Substitutions in a minibinder against Aquicella VirK

The target is the VirK protein from Aquicella.

Target sequence: MKIHSIGLKAAALVTGFISPVCMASQALTSYDQLLQALHQGDDVKAIVYFDKCVLKPLPGIKMLKAESDTGGTSTRINFSIFSHYKVKTDAGQERYVIATSNTILTEHAALGLVHAYGRLRVYEDNSAEFHAAYYDAKTYALKGGANYLCRISSGADDGAVVLKE

Starting binder sequence: SSEAAALLAAAKAEGGSVRVLAIEPDPDNDPDGDTVDATLYYTYIREDDGRRRSRIESVDSTLTRDEYAEFAALAEARERRVLGR

Every structure and outcome here is a computed prediction, and none is a laboratory measurement.

If E79R is made, binding is likely to be poorer. Glu79, in the binder's second helix, rests against target Val54 and forms a salt bridge with target Lys56. Arginine puts a positive charge where that lysine had a negative partner, which may explain why the candidate cannot be placed reliably. The starting design remains the parent sequence, the best so far and the basis for the next substitution.

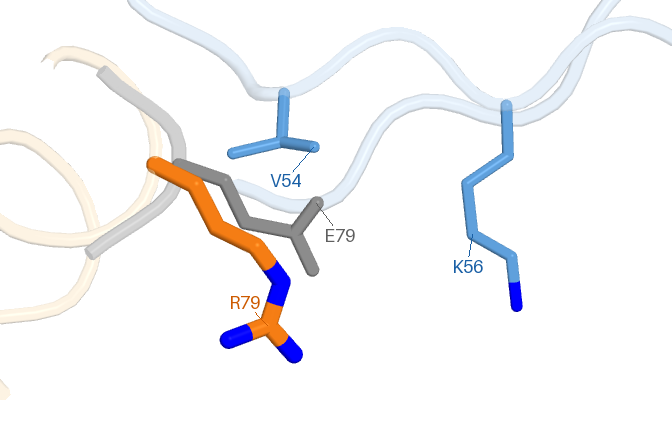
E79R beside target Val54 and Lys56, with the old side chain in gray, the new one in orange and target residues in blue. Each close-up shows one of several predicted models, with close polar atoms joined by dashes; the description keeps to bonds found in a majority of the models.

A72R is expected to leave the complex about as stable as before. Neither alanine nor arginine at this second-helix position makes lasting contact with the target. Binder Glu24 picks up a contact with target Pro57, with no evident benefit, and the substitution is not kept.

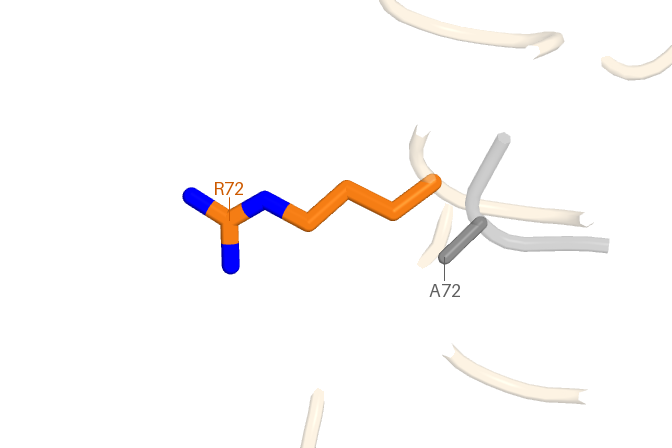
A72R, with no target residue near enough to be drawn.

Incorporating Y41F, V59A and L83I together is predicted to make little difference to affinity. In the binder's second strand, Phe41 keeps the tyrosine's contacts with target Leu55 and Met63 but loses Pro57. Binder position 59 stays out of contact. Binder Ile83 keeps target Leu149, gives up Val54 and gains a backbone hydrogen bond to Arg151. The binder shifts, trading other contacts as well, and the parent sequence stands.

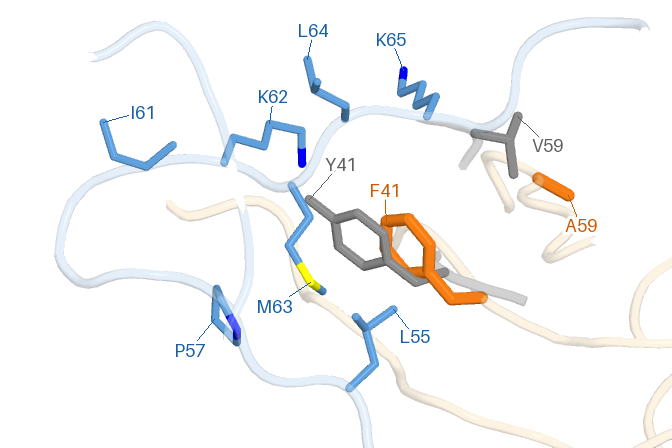
Y41F and V59A with target Leu55, Pro57 and Ile61 through Lys65.

For L83R, the computed result is far worse than the parent sequence. Leu83, at the end of the binder's second helix, lies against target Val54 and Leu149. A charged side chain probably suits this nonpolar patch badly, with target Arg151 also close by. No dependable binding arrangement emerges, and leucine stays.

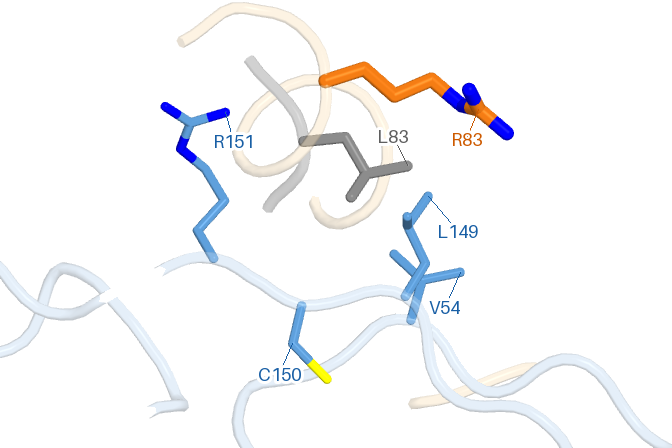
L83R with target Val54, Leu149, Cys150 and Arg151.

With R53K, binding is likely to be comparable. Arg53, in the binder's third strand, has no persistent target contact at this stage, and lysine only grazes target Gly71. The exchange preserves the positive charge and is not carried forward.

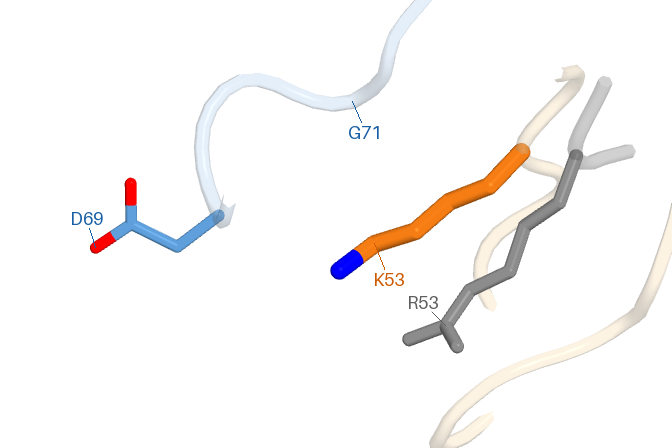
R53K with target Asp69 and Gly71.

S17G, E57K and V82N together are expected to weaken the complex greatly. Binder Ser17 sits in a loop with no regular target contact. Binder Glu57 had a salt bridge to target Lys65 and now carries the same charge as that lysine, while polar asparagine replaces the binder valine that lay against target Cys53 and Val54. Either could contribute to the uncertain placement, but their effects cannot be separated. All are dropped.

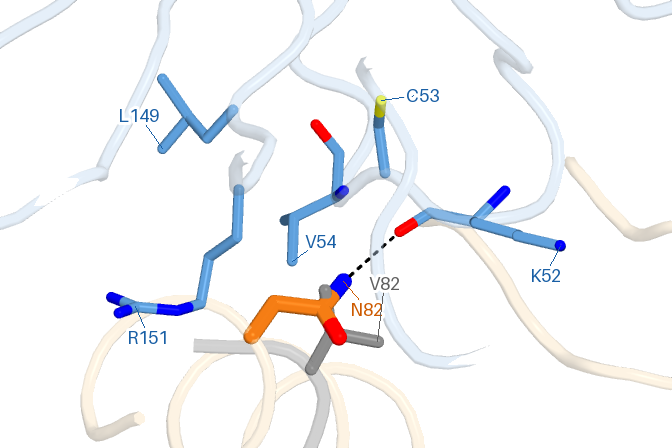
V82N with target Lys52, Cys53, Val54, Leu149 and Arg151.

Incorporating E57D is predicted to leave affinity about the same. The shorter acid, in the binder's third strand, still touches target Lys65 and keeps the salt bridge. The parent sequence retains glutamate.

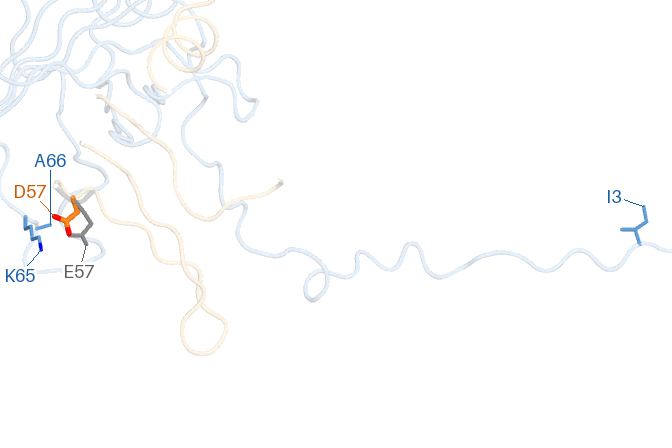
E57D with target Ile3, Lys65 and Ala66.

S1Y, Y42W and I56G together give a worse computed result than the parent sequence. Binder positions 1 and 42 make no sustained target contact before or after. Ile56, in the binder's third strand, sits against target Phe50, Met63 and Thr73, whereas glycine offers only a backbone hydrogen bond to target Asp69. The binder shifts and finds new hydrogen bonds elsewhere. Lost nonpolar contact is a plausible cause, though it is not isolated, and the set is discarded.

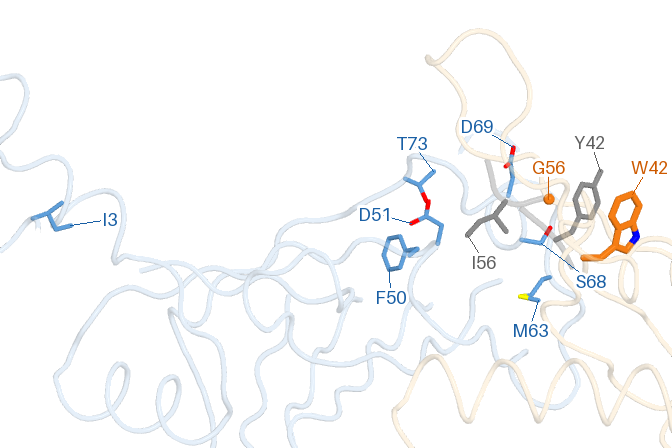
I56G and Y42W with target residues including Phe50, Met63, Asp69 and Thr73.

If E57T is made, binding is likely to be better. Threonine gives up the salt bridge to target Lys65 and only brushes that residue and Met63, while binder Glu24 gains contact with target Pro57. These contacts do not explain the gain, since the Glu24 contact also appeared in candidates that did not improve. Threonine's preference for beta strands may help. This candidate becomes the parent sequence.

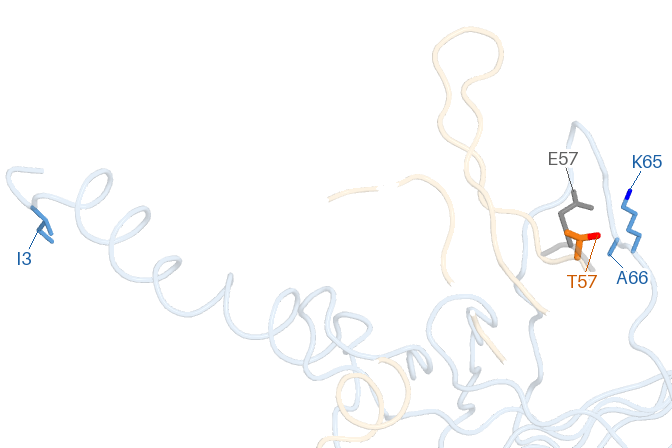
E57T with target Ile3, Lys65 and Ala66.

D60E is expected to leave the complex essentially unchanged. Asp60, in the binder's third strand, forms a salt bridge with target Lys62. The longer glutamate keeps it and also lies along the lysine, without a clear advantage, so aspartate stays.

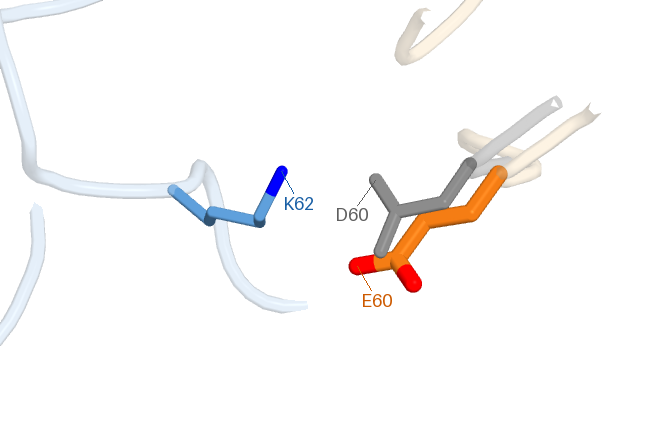
D60E with target Lys62.

Incorporating E79K is predicted to reduce affinity. Binder Lys79 still touches target Val54, but the salt bridge to target Lys56 is gone. Both lysine and arginine fare worse than glutamate here, suggesting that charge complementarity with Lys56 matters. Glutamate is retained.

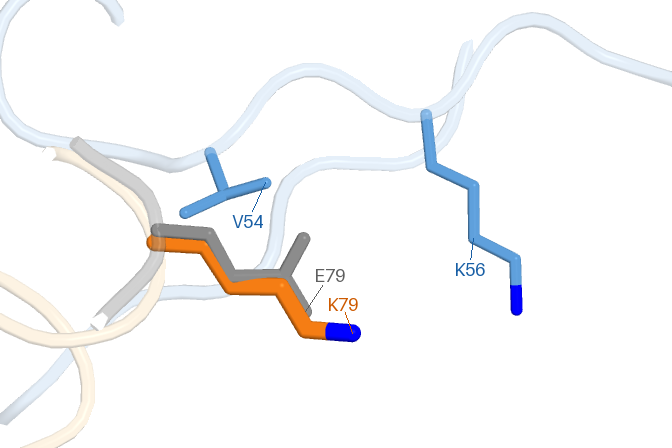
E79K with target Val54 and Lys56.

For T43A, A72R and R78Y together, the computed result is better than the parent sequence. In the binder's second strand, Ala43 touches target Asp51 more lightly than threonine did, and binder Arg72 again makes no lasting contact. In the second helix, Tyr78 keeps the arginine's hydrogen bonds to the backbone of target Asp51 and Cys53 and adds close contact with Cys53 and Val54. The gain comes despite lost salt bridges from binder Arg19 to target Asp51 and binder Asp60 to target Lys62. The ring is a plausible contributor, but this candidate alone cannot assign credit. All three substitutions are carried forward.

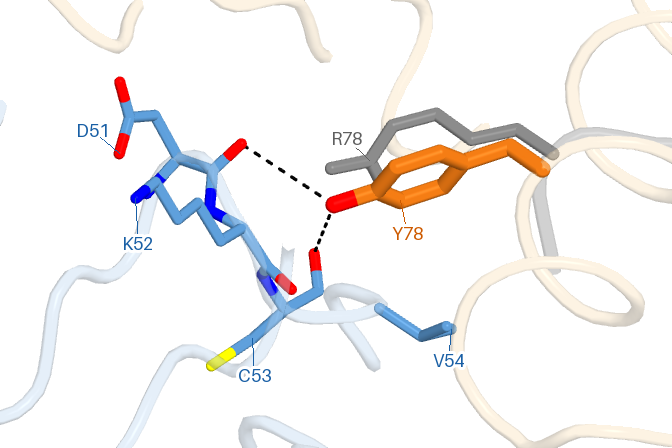
R78Y with target Asp51, Lys52, Cys53 and Val54.

With A22S, binding is likely to improve. Ala22, in the binder's first strand, rests against target Leu55, and serine instead forms a hydrogen bond to that residue's backbone. A small polar side chain seems to suit this exposed stretch of target strand. Binder Val82 also gains contact with target Cys150. Ser22 joins the parent sequence.

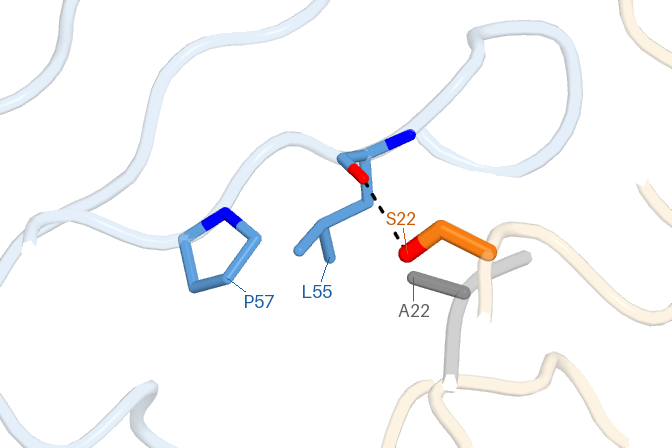
A22S with target Leu55 and Pro57.

R81E is expected to weaken the complex severely. In the current parent sequence, Arg81 of the second helix forms a salt bridge with target Asp158. Glutamate probably turns that attraction into repulsion, and the binder no longer settles into a credible position. Arginine stays.

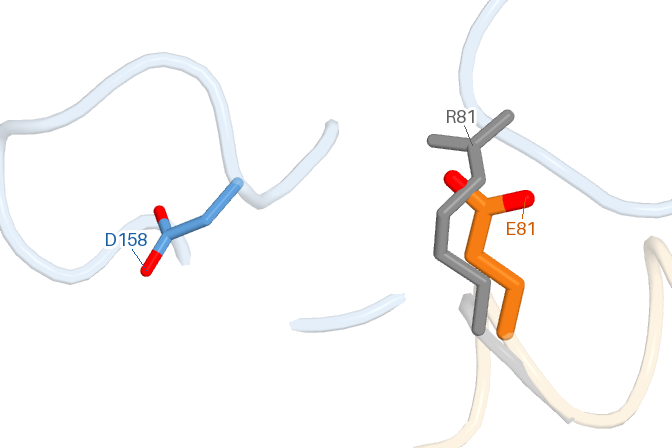
R81E with target Asp158.

Incorporating R53L is predicted to reduce affinity sharply. Binder Arg53 now lies against target Asp69, and with leucine the binder's placement becomes unreliable. Lysine was tolerated in an earlier parent sequence, so a long, positive side chain may be what suits this acidic neighbor, although no salt bridge is seen. The substitution is dropped.

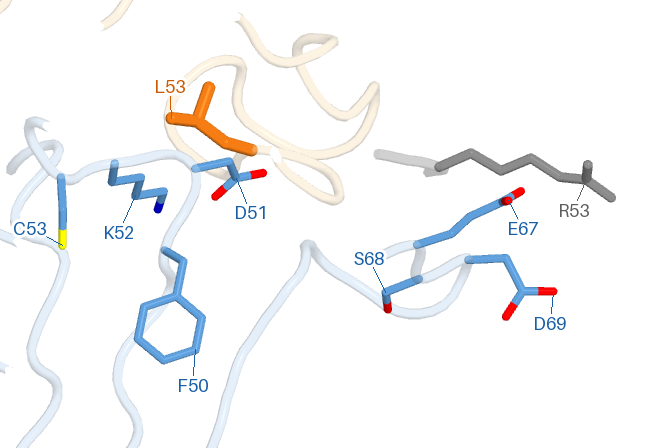
R53L laid onto the earlier design's pose, with target Phe50 through Cys53 and Glu67 through Asp69.

For L83V, the computed result is about equal to the parent sequence. Binder Leu83 at this stage makes a backbone hydrogen bond to target Arg151, whereas valine contacts target Leu149. Binder Arg51 loses its salt bridge to target Asp69, and binder Ser54 its backbone pairing with target Ser68. A smaller nonpolar residue appears acceptable where arginine was not, but leucine is kept.

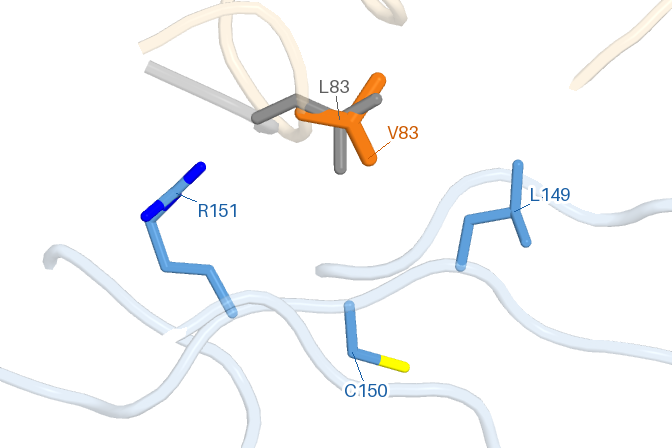
L83V with target Leu149, Cys150 and Arg151.

If Y41H, I56V and R81E are made together, binding is likely to be far poorer. Binder Tyr41 had covered target Leu55, Pro57 and Met63, and binder Ile56 had touched target Phe50, Asp51, Met63 and Thr73. Both are replaced by smaller residues, and no trustworthy arrangement results. Reversing the charge opposite target Asp158 was already very damaging alone, so little can be inferred about histidine or valine. None is kept.

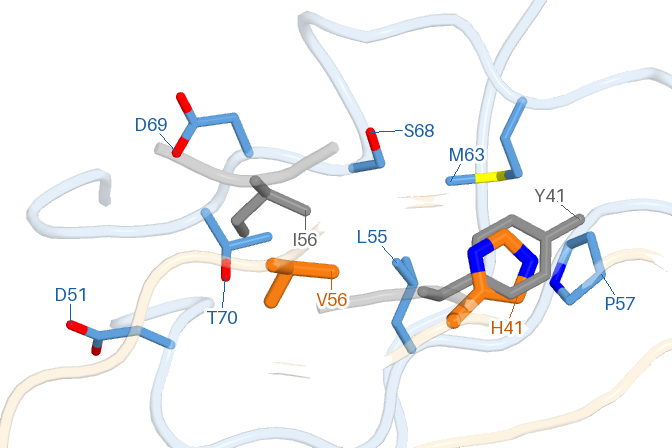
I56V and Y41H with target residues including Asp51, Leu55, Pro57 and Met63.

Y78R is expected to weaken the complex. Binder Tyr78 forms hydrogen bonds to the backbone of target Lys52 and Cys53 and lies against Cys53 and Val54. Arginine offers only a hydrogen bond to the backbone of target Asp51, and binder Val82 loses target Cys150. This lone reversal supports a contribution from tyrosine to the earlier combined gain, probably through its ring. Tyrosine is retained.

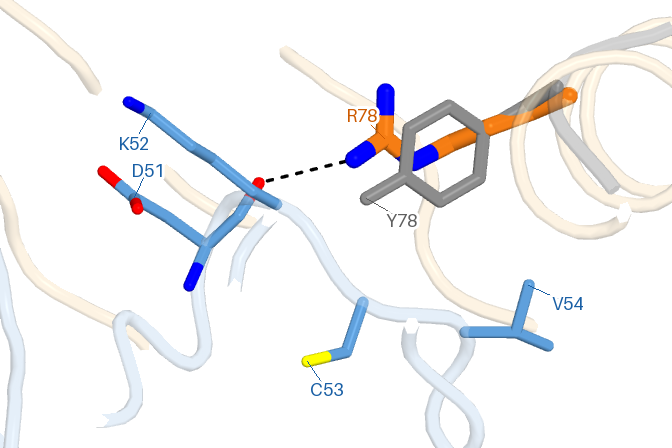
Y78R with target Asp51, Lys52, Cys53 and Val54.

The best design overall carries A22S, T43A, E57T, A72R and R78Y. It is predicted to bind far better than the starting design, with a confidently modelled interface.

Final binder sequence: SSEAAALLAAAKAEGGSVRVLSIEPDPDNDPDGDTVDATLYYAYIREDDGRRRSRITSVDSTLTRDEYAEFRALAEAYERRVLGR

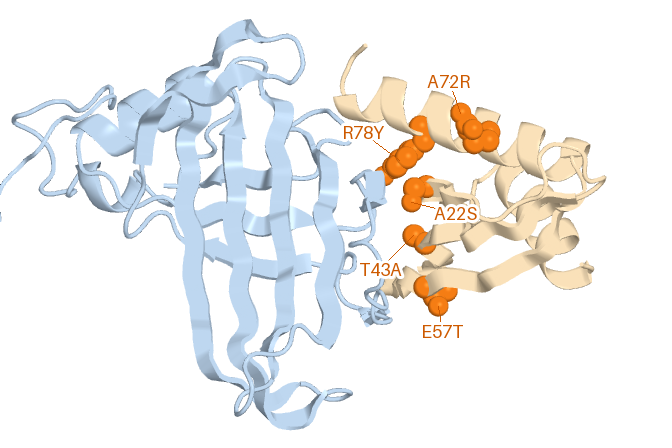
The final complex, with the target in pale blue, the binder in pale orange and side chains that differ from the start as orange spheres.

The predictions favor a binder that pairs its strands with the target's backbone, through binder Leu21 at target Leu55 and binder Arg52, Ser54 and Ile56 along target Ala66 to Thr70. Beside this pairing, they favor a small hydrogen-bonding side chain at binder position 22 and threonine over an acid at 57. An aromatic ring at binder 41 covers target Leu55 and Met63, and isoleucine at binder 56 meets target Phe50, Met63 and Thr73, though these positions were only changed in combinations.

On the binder's second helix, the predictions favor tyrosine at 78 against target Cys53 and Val54, with nonpolar residues at 82 and 83 near target Val54, Leu149 and Cys150. Charges are best matched to their neighbors: an acid at binder 79 for target Lys56, arginine at binder 81 for target Asp158, and a basic residue at binder 53 beside target Asp69. The changes to avoid are charge reversal at binder 79 or 81, leucine at 53, arginine at 78 or 83, and probably glycine at 56.